# Side-chain replacements in a minibinder against a Haladaptatus VapC toxin

The target is a VapC family toxin of a type II toxin-antitoxin system from Haladaptatus.

Target sequence: MSEQPQPLFIDTGAFFAWVNTRAGRHETAQSVFDALRCEAIPYQPLFTSRYVLSELVTLTSRKVNHKITADALQTIRRSESFNILPVGEGVFAAACDEFERYDDQQISFIDHTSTVLAHEYDIEHIFTFDRGFTTLGLTCGPADIHFSE

Starting binder sequence: DILDRIVKKAFNKGLKSKNPRLKKYFNMVYPYFVVLRRYKRRGMSDKEIEKEFADSKEEIKFILRQVADEIPEIRLFLN

Modelled complex:
Amino acid sequence: MSEQPQPLFIDTGAFFAWVNTRAGRHETAQSVFDALRCEAIPYQPLFTSRYVLSELVTLTSRKVNHKITADALQTIRRSESFNILPVGEGVFAAACDEFERYDDQQISFIDHTSTVLAHEYDIEHIFTFDRGFTTLGLTCGPADIHFSE
Amino acid sequence: DILDRIVKKAFNKGLKSKNPRLKKYFNMVYPYFVVLRRYKRRGMSDKEIEKEFADSKEEIKFILRQVADEIPEIRLFLN
């Protein structure tokens, strides 16, 4: 019995593993993104945020190179599958409050923006390799999908 | 209510549409109305909600116009 599809938020780490062929999780990320594109797993629509994109560009520029970064940015921005959510003043303010309330050095400000945004948009699942999102109330479903090698 | 109906229609049309441009528009309409519904239930005023979407206002209006024929209830929010 097929599940009703549900929205999915995609985190920086998932995108990074996808575009960086040397990432330890590259093959897993590639398999998940292929499954998302083919609608083989029940996640639709696909969302991310401008803050995630900004973080991805910064990270990929430093860890890989400009060419890969520009190609990744163009692919994500022009995709009909990825919906890039704005981070409005209310989401930003709530993320500031959460960041100040949590003394956990493992939870970045951008992770808080992603979590606040996901909750505001009723998105319960996130594709990430960072289990810290579970502490923030999101389910890391796609990262747990086992694919044949 | 009317927002619940719009949210459900936008989600389902986003799943089922075979027109890539319309599918993209439905997938953008869906989250906008989810958040709008949440803000109204939270008791936010129309002015406060307008400020939250100020940077996206024209883009949102454009998208709503593209799908209003498919989801007529949306016209109540095009003013």
């Amino acid at each position: 019995m097929s599940e009703q599809p549900q929205p999915l938020f995609i985190d920086t780490g998932a995108f990074f593993a996808w575009v960086n062929t040397r990432a330890g999780r590259h093959e897993t990320a590639q398999s998940v993104f292929d499954a998302l594109r083919c609608e083989a797993i029940p996640y639709q629509p696909l969302f991310t945020s401008r803050y995630v994109l900004s973080e991805l560009v910064t990270l990929t520029s430093r860890k890989v190179n400009h060419k890969i970064t520009a190609d990744a940015l163009q692919t994500i921005r022009r995709s009909e599958s990825f919906n890039i959510l704005p981070v409005g003043e209310g989401v930003f303010a709530a993320a500031c409050d959460e960041f100040e309330r949590y003394d956990d050095q493992q939870i970045s400000f951008i992770d808080h923006t992603s979590t606040v945004l996901a909750h505001e948009y009723d998105i319960e699942h996130i594709f990430t390799f960072d289990r810290g999102f579970t502490t923030l109330g999101l389910t890391c479903g796609p990262a747990d999908i086992h694919f044949s090698e | 209510d009317i927002l619940d109906r719009i949210v459900k229609k936008a989600f389902n049309k986003g799943l089922k549409s075979k027109n890539p441009r319309l599918k993209k528009y439905f997938n953008m309409v869906y989250p906008y109305f989810v958040v709008l519904r949440r803000y109204k239930r939270r008791g936010m005023s129309d002015k406060e909600i307008e400020k939250e979407f100020a940077d996206s206002k024209e883009e949102i209006k454009f998208i709503l116009r593209q799908v209003a024929d498919e989801i007529p209830e949306i016209r109540l929010f095009l003013n």

All structures and effects described here are computational predictions of the binding interface, not measurements.

## Val35 to Ile

The first mutant replaces Val35, which sits in the binder's second helix against the target's Glu120 and Tyr121, with Ile. Predicted binding comes out level with the starting design, which remains the current lead. Ile touches the same residues, so the extra carbon apparently fits without adding anything useful.

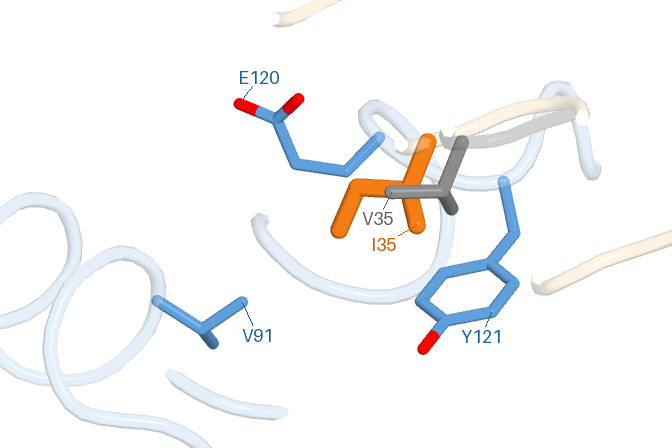
Val35 to Ile near target Val91, Glu120 and Tyr121, with the old side chain gray, the new one orange and target residues blue. Here and below, any dashes link polar atoms that lie close in one sampled model; only those that persist from model to model count as bonds in the text.

## Leu15 to Tyr, Pro31 to Tyr and Val35 to Leu

Leu15, in the binder's first helix, rests on target Pro5 and Gln44. In the second helix, Pro31 lies against target Phe47, Leu85 and Tyr121, with Val35 a turn further along. Together these replacements are expected to lower affinity sharply. The complex cannot be modelled reliably. All three side chains grow, so crowding is plausible, but none can be singled out.

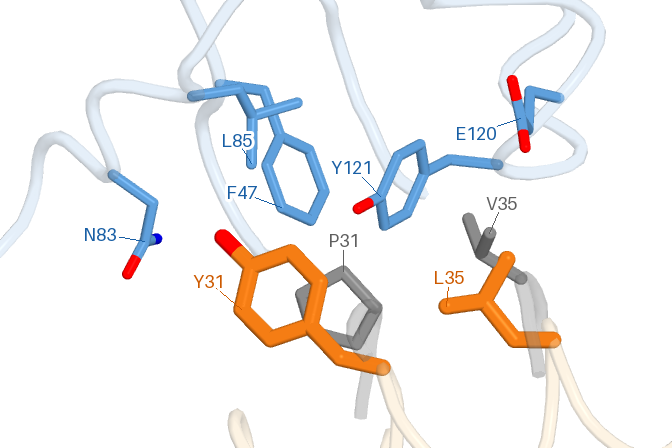
Pro31 to Tyr and Val35 to Leu, with target Phe47, Asn83, Leu85, Glu120 and Tyr121.

## Pro31 to Met

Here only Pro31 changes, offering flexible Met to the target's hydrophobic patch of Phe47, Leu85 and Tyr121. Carrying Met, the binder is predicted to bind worse than the current lead. Its placement is uncertain. Met suits the patch chemically, so I suspect it simply needs more room than there is.

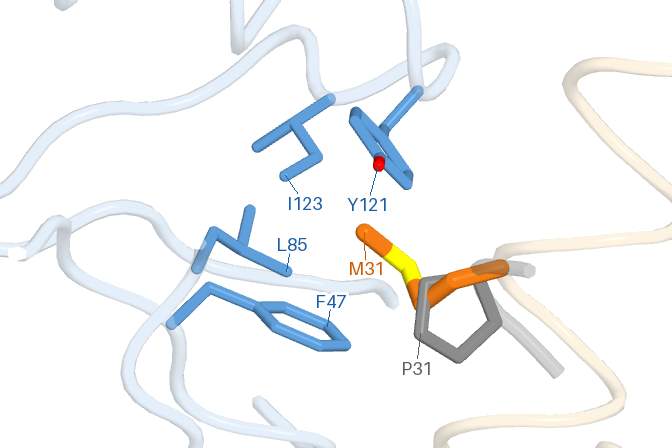
Pro31 to Met, with target Phe47, Leu85, Tyr121 and Ile123.

## Pro31 to Ile

Ile, shorter than Met and branched near the backbone, now takes the place of the binder's Pro31 on that same patch. In a word, the prediction is worse. Again no dependable binding arrangement emerges. The helix probably lies so close to the target here that even Ile would push it away.

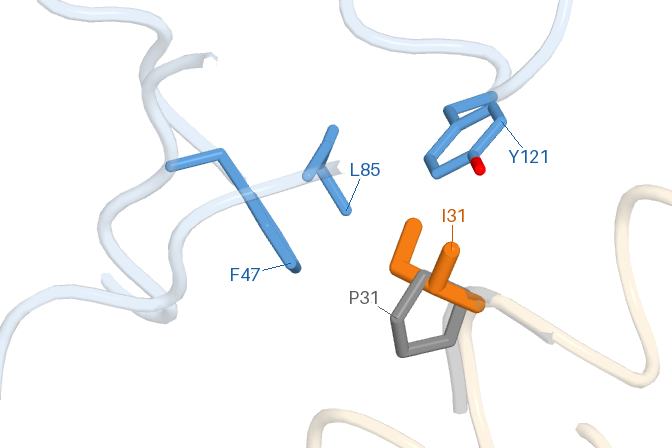
Pro31 to Ile, with target Phe47, Leu85 and Tyr121.

## Lys24 to Ile

Lys24, early in the binder's second helix, hydrogen-bonds to the backbone of target Ser79 and Phe82 and leans on Glu80. With Ile there, the modelled association is strongly disfavored relative to the current lead. The model finds no convincing way to dock it. Ile cannot donate a side-chain hydrogen bond, which likely leaves the target loop's carbonyls without a partner.

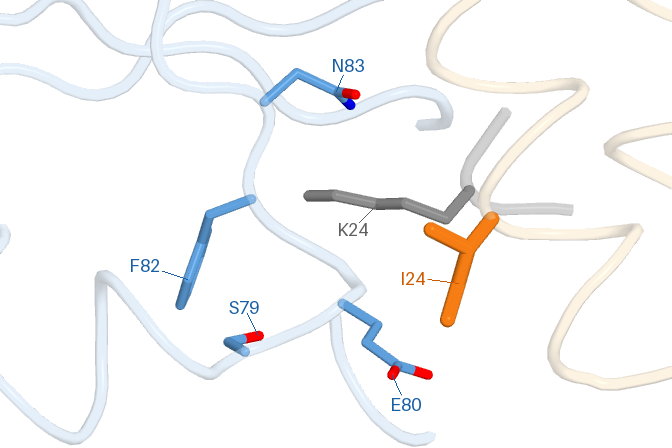
Lys24 to Ile, with target Ser79, Glu80, Phe82 and Asn83.

## Glu52 to Asp

Glu52, in the binder's third helix, touches target Gly88 and hydrogen-bonds to the backbone of Gly90. Shortening it to Asp gives a gain in predicted binding, and this mutant becomes the current lead.

Asp keeps those contacts and adds hydrogen bonds to the backbone of target Glu89, including one from its own main chain. The binder's Phe53 also settles on target Pro86. Glu89 and Gly90 begin a target helix, where exposed backbone NH groups typically welcome a carboxylate, and the shorter side chain may draw the binder closer.

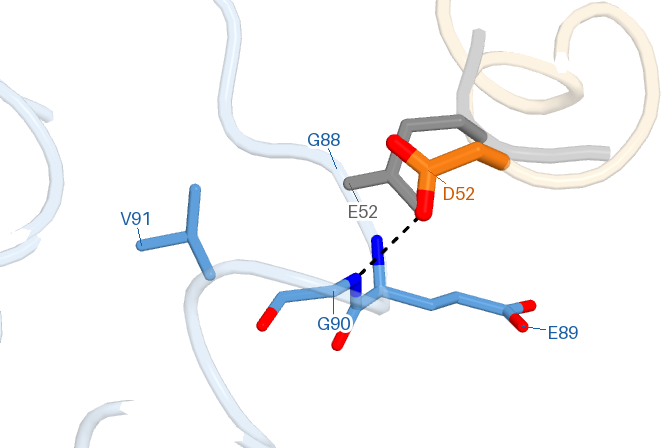
Glu52 to Asp, with target Gly88, Glu89, Gly90 and Val91.

## Asn27 to Phe, Pro31 to Ala and Ser56 to Val

The binder's Asn27 touches target Pro45, Pro31 occupies the hydrophobic patch, and Ser56, in a loop after the third helix, only grazes target Pro86. This combination is expected to raise affinity, and all three replacements are carried forward.

Phe27 covers target Gln44 as well as Pro45, Ala31 retains Phe47 and Tyr121 but not Leu85, and Val56 makes proper contact with Pro86. The binder's Phe53 leaves Pro86, and Asp52 loses its main-chain bond to Glu89. Better nonpolar coverage of the target's prolines could explain the gain, and Ala suits a helix, though this mutant cannot divide the credit.

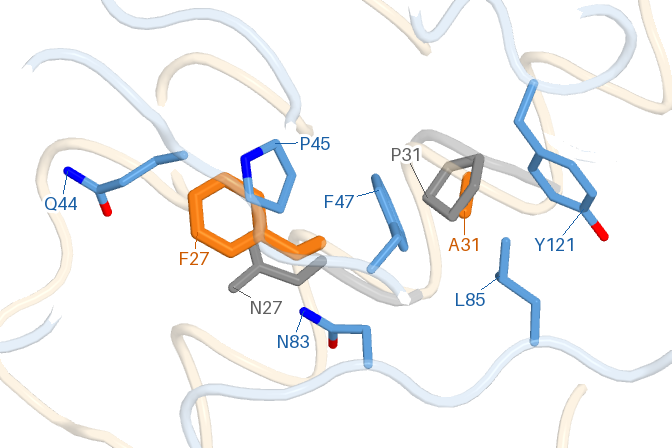
Pro31 to Ala and Asn27 to Phe, with target Gln44, Pro45, Phe47, Asn83, Leu85 and Tyr121.

## Lys23 to Leu, Ala31 to Phe and Tyr39 to His

Along the binder's second helix, Lys23 hydrogen-bonds to target Gln44, Ala31 sits on Phe47 and Tyr121, and Tyr39 brushes Glu120. Carrying these replacements, the binder is predicted to bind far worse than the current lead. No trustworthy complex results. Phe31 is my first suspect, given how Met and Ile fared there, but the other replacements may contribute.

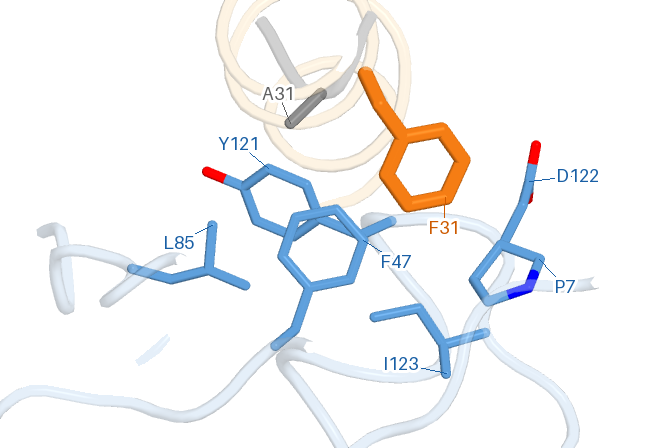
Ala31 to Phe, laid onto the earlier design's pose, with target Pro7, Phe47, Leu85, Tyr121, Asp122 and Ile123.

## Asp52 to Glu

The binder's Asp52, now hydrogen-bonded to the backbone of target Glu89 and Gly90, returns to Glu. The one-word forecast is better, and this mutant becomes the current lead.

Glu lies against target Gly88 and Gly90 and bonds to the backbone of Gly90 and Val91, while the binder's Tyr39 gains a hydrogen bond to target Glu120. Each acid has now beaten the other in a different background. Perhaps the replacements at 27, 31 and 56 shift the binder enough to change which length fits.

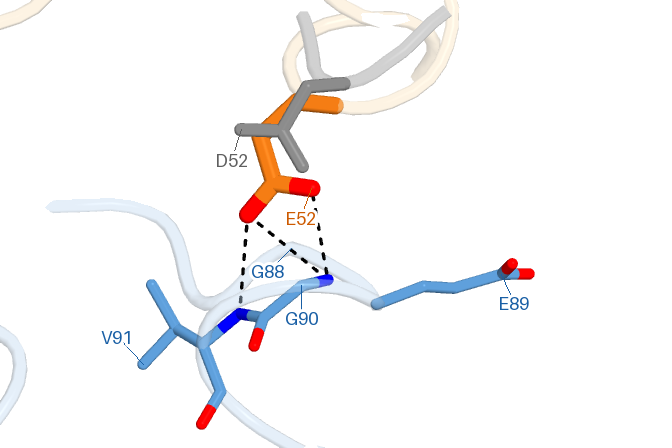
Asp52 to Glu, with target Gly88, Glu89, Gly90 and Val91.

## Arg21 to Gly

Arg21, near the start of the binder's second helix, forms a salt bridge with target Glu80. With Gly in its place, the computed association is on par with the current lead, which keeps Arg. Gly scarcely reaches Glu80, and the bridge between binder Asp55 and target Arg50 also disappears. These ion pairs seem to contribute little, perhaps because water competes for them.

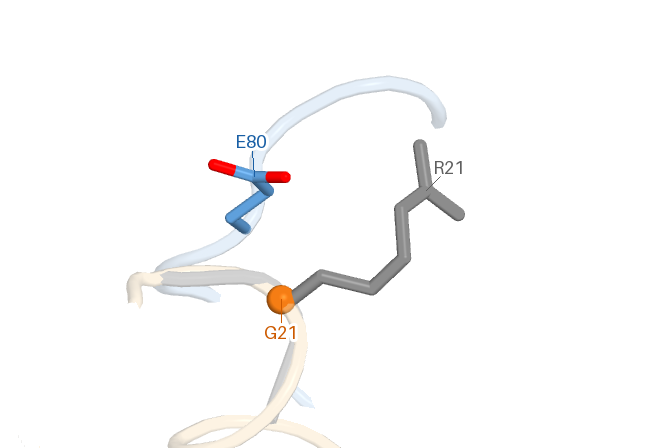
Arg21 to Gly, with target Glu80.

## Leu15 to Gly, Arg38 to Lys and Glu52 to Lys

The binder's Leu15 rests on target Pro5 and Gln44, and Glu52 holds the backbone of Gly90 and Val91. Arg38 bonds to the backbone of target His119 and Glu120 and pairs with Asp122. The mutant shows a large loss in predicted binding against the current lead.

Lys38 preserves the polar contacts, but Gly15 hardly meets Gln44 and Lys52 finds no stable partner. Binder Lys23, Tyr30 and Arg37 also lose contacts, though Phe11 gains target Pro5. The stripped packing at 15 and the reversed charge at 52 are both plausible causes.

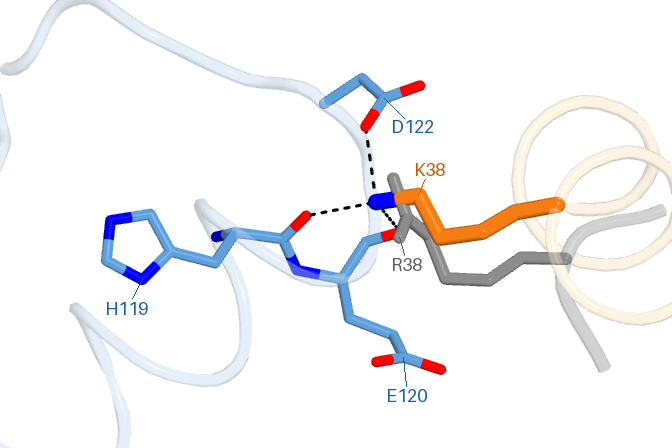
Arg38 to Lys, with target His119, Glu120 and Asp122.

## Glu52 to Arg

This mutant changes only the binder's Glu52, the acid bonded to target Gly90 and Val91. Arg here is expected to lower affinity greatly.

Only a main-chain hydrogen bond to target Glu89 is left at this position. Binder Lys51 and Asp55 lose their salt bridges to target Glu89 and Arg50, and new contacts from binder Met28 and Glu59 do not compensate. Arg cannot accept hydrogen bonds from backbone NH groups through its side chain, which supports the idea that this site wants a carboxylate.

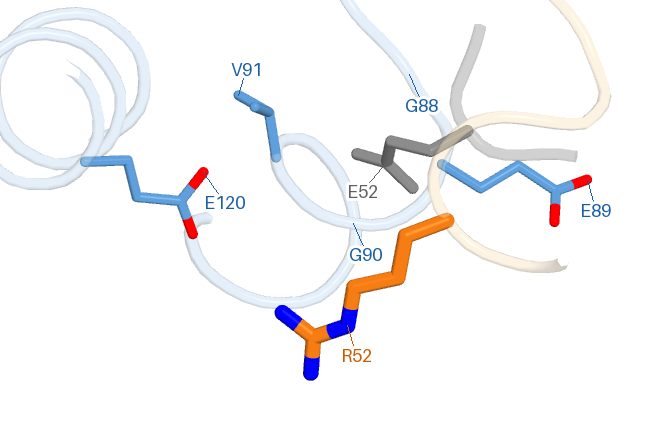
Glu52 to Arg, with target Gly88, Glu89, Gly90, Val91 and Glu120.

## Phe27 to Asn

The binder's Phe27, spread over target Gln44 and Pro45, reverts to Asn. Carrying Asn, the binder is modelled as binding worse than the current lead. Asn reaches only Pro45. Binder Tyr30 picks up target Phe47, while Lys51 loses its bridge to target Glu89. This isolates Phe27 as useful, probably because its ring buries more surface than a small amide can.

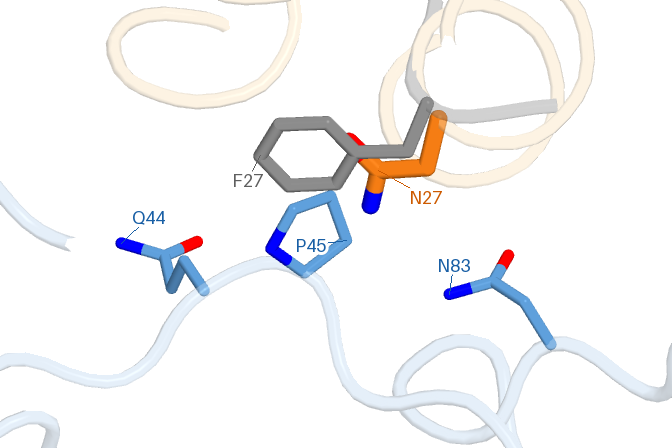
Phe27 to Asn, with target Gln44, Pro45 and Asn83.

## Phe27 to Tyr, Arg37 to Val and Asp55 to Tyr

Besides Phe27 on target Gln44 and Pro45, this mutant alters two salt bridges: binder Arg37 to target Asp122, and binder Asp55 to target Arg50. I would sum up the prediction as neutral, and the current lead stands.

Tyr27 keeps the packing and adds a hydrogen bond to Gln44. Tyr55 lies against and hydrogen-bonds to target Arg50 and the backbone region of Val87, whereas Val37 has no lasting contact. Other contacts shuffle, with binder Val56 leaving target Pro86, so gains and losses may cancel.

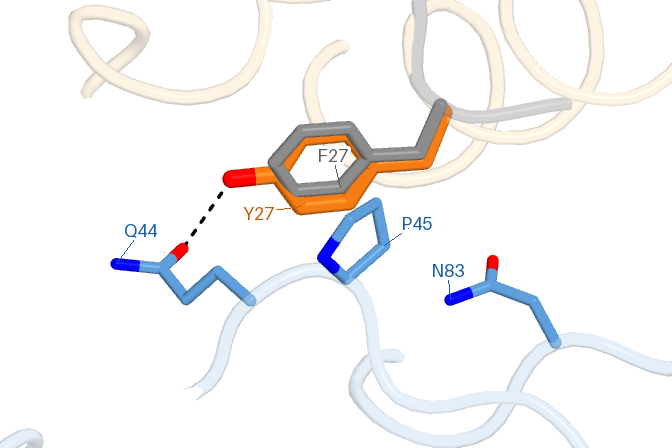
Phe27 to Tyr, with target Gln44, Pro45 and Asn83.

## Tyr30 to Arg

Tyr30, midway along the binder's second helix, lies on target Pro7 and Pro45. With Arg there, the predicted association is disfavored relative to the current lead. Arg only skims target Pro7 and Tyr121, and binder Tyr39 loses its bond to target Glu120. A flat ring likely suits these prolines better than a flexible, charged chain.

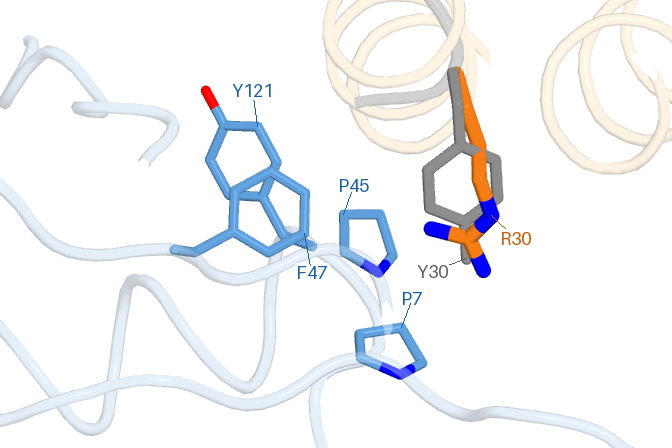
Tyr30 to Arg, with target Pro7, Pro45, Phe47 and Tyr121.

## Arg38 to Lys

The binder's Arg38, which engages target His119, Glu120 and Asp122, now becomes Lys on its own. Predicted binding shows parity with the current lead, which is retained. Lys keeps the Asp122 bridge and the His119 backbone bond, though the Glu120 backbone bond goes, as does binder Arg37's bridge. The earlier triple mutant containing Lys38 therefore probably suffered from its other replacements.

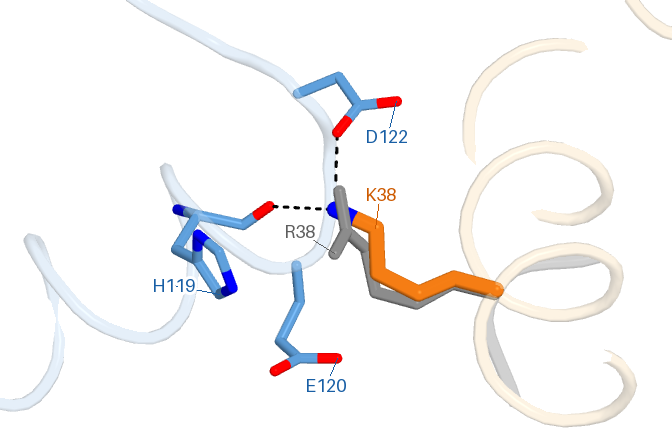
Arg38 to Lys, with target His119, Glu120 and Asp122.

## Lys24 to Gln

The binder's Lys24, bonded to the backbone of target Ser79 and Phe82, becomes uncharged Gln. This is expected to leave affinity intact, and the current lead is unchanged. Gln makes the same backbone bonds and still touches target Glu80. Set beside Ile, this suggests the site needs a long hydrogen-bond donor but no positive charge.

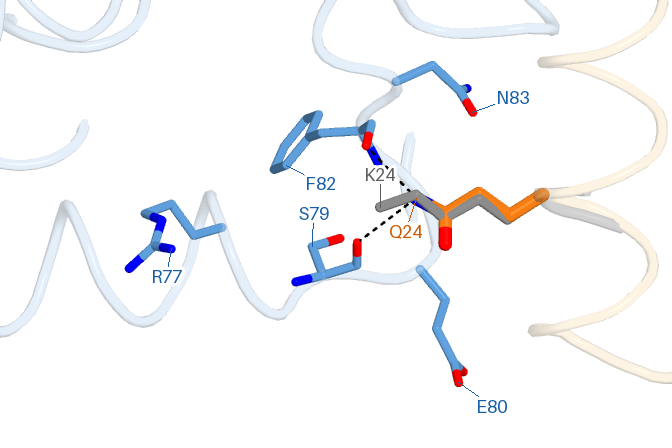
Lys24 to Gln, with target Arg77, Ser79, Glu80, Phe82 and Asn83.

## Lys23 to Trp, Phe27 to Met and Arg37 to Gln

The binder's Lys23 and Phe27 both meet target Gln44, Phe27 also covers Pro45, and Arg37 pairs with Asp122. With these replacements, the binder is predicted to bind much worse than the current lead. Its position on the target is unresolved, so contacts cannot explain the loss. Bulk at 23 or the missing ring at 27 seems likelier than losing Arg37's bridge, which other mutants tolerate.

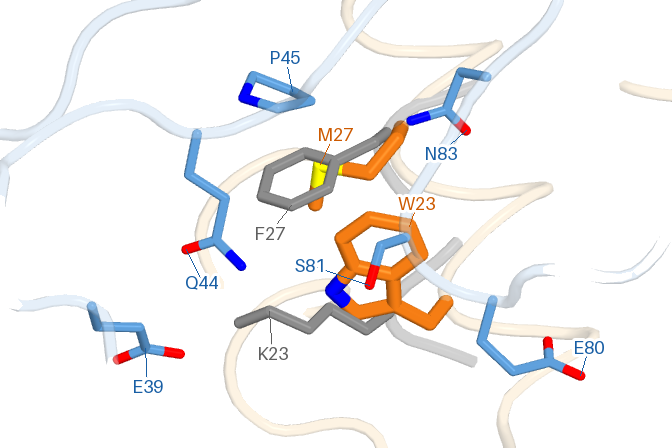
Lys23 to Trp and Phe27 to Met, with target Glu39, Gln44, Pro45, Glu80, Ser81 and Asn83.

## Arg38 to Glu

This replacement reverses the charge of the binder's Arg38, beside target His119, Glu120 and Asp122. In a word, the computed effect is neutral, and the current lead stays.

Glu38 makes only glancing contact with Glu120, and binder Val34 and Arg37 lose Asp122, while binder Arg42 gains packing on Glu120. The contacts do not explain this tolerance, but Arg38 evidently matters less than its network suggests.

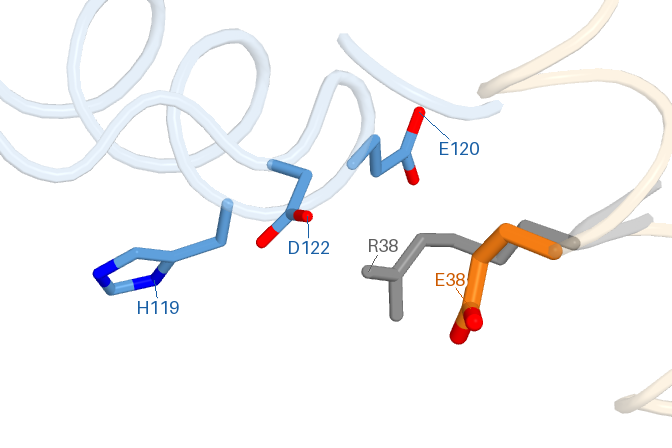
Arg38 to Glu, with target His119, Glu120 and Asp122.

## What this target wants from a binder

The best design is the Asp52 to Glu mutant, which differs from the start by Asn27 to Phe, Pro31 to Ala and Ser56 to Val. Its interface is confidently modelled, and its predicted binding is far better than the starting design's.

Final binder sequence: DILDRIVKKAFNKGLKSKNPRLKKYFFMVYAYFVVLRRYKRRGMSDKEIEKEFADVKEEIKFILRQVADEIPEIRLFLN

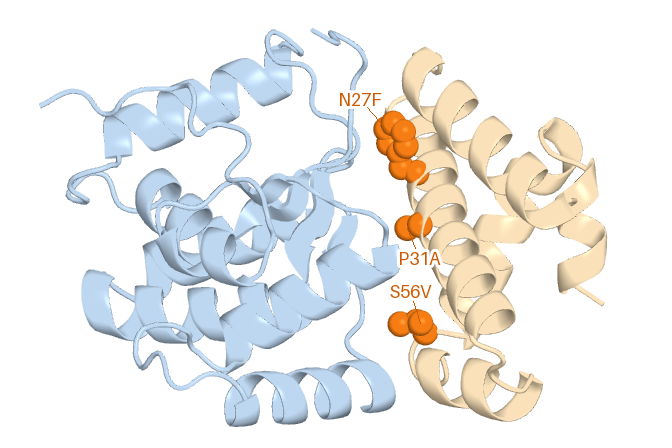
The final complex, with the target pale blue, the binder pale orange and side chains that differ from the start as orange spheres.

The predictions favor a binder whose second helix lies close against the target, with aromatic rings at 27 and 30 covering target Gln44, Pro45 and Pro7. They favor a small residue at 31 against target Phe47 and Tyr121, and a donor such as Lys or Gln at 24 for the backbone of Ser79 and Phe82. At 52 they favor an acid facing the target helix around Gly90, with Glu preferred in the final background. Val56 on target Pro86 belongs to the improved design, but was never tested alone.

The salt bridges from binder positions 21, 37, 38 and 55 look negotiable, and 35 accepts Val or Ile. The predictions argue against bulk at 31, a nonpolar residue at 24, positive charge at 52, and giving up the ring at 27 or 30.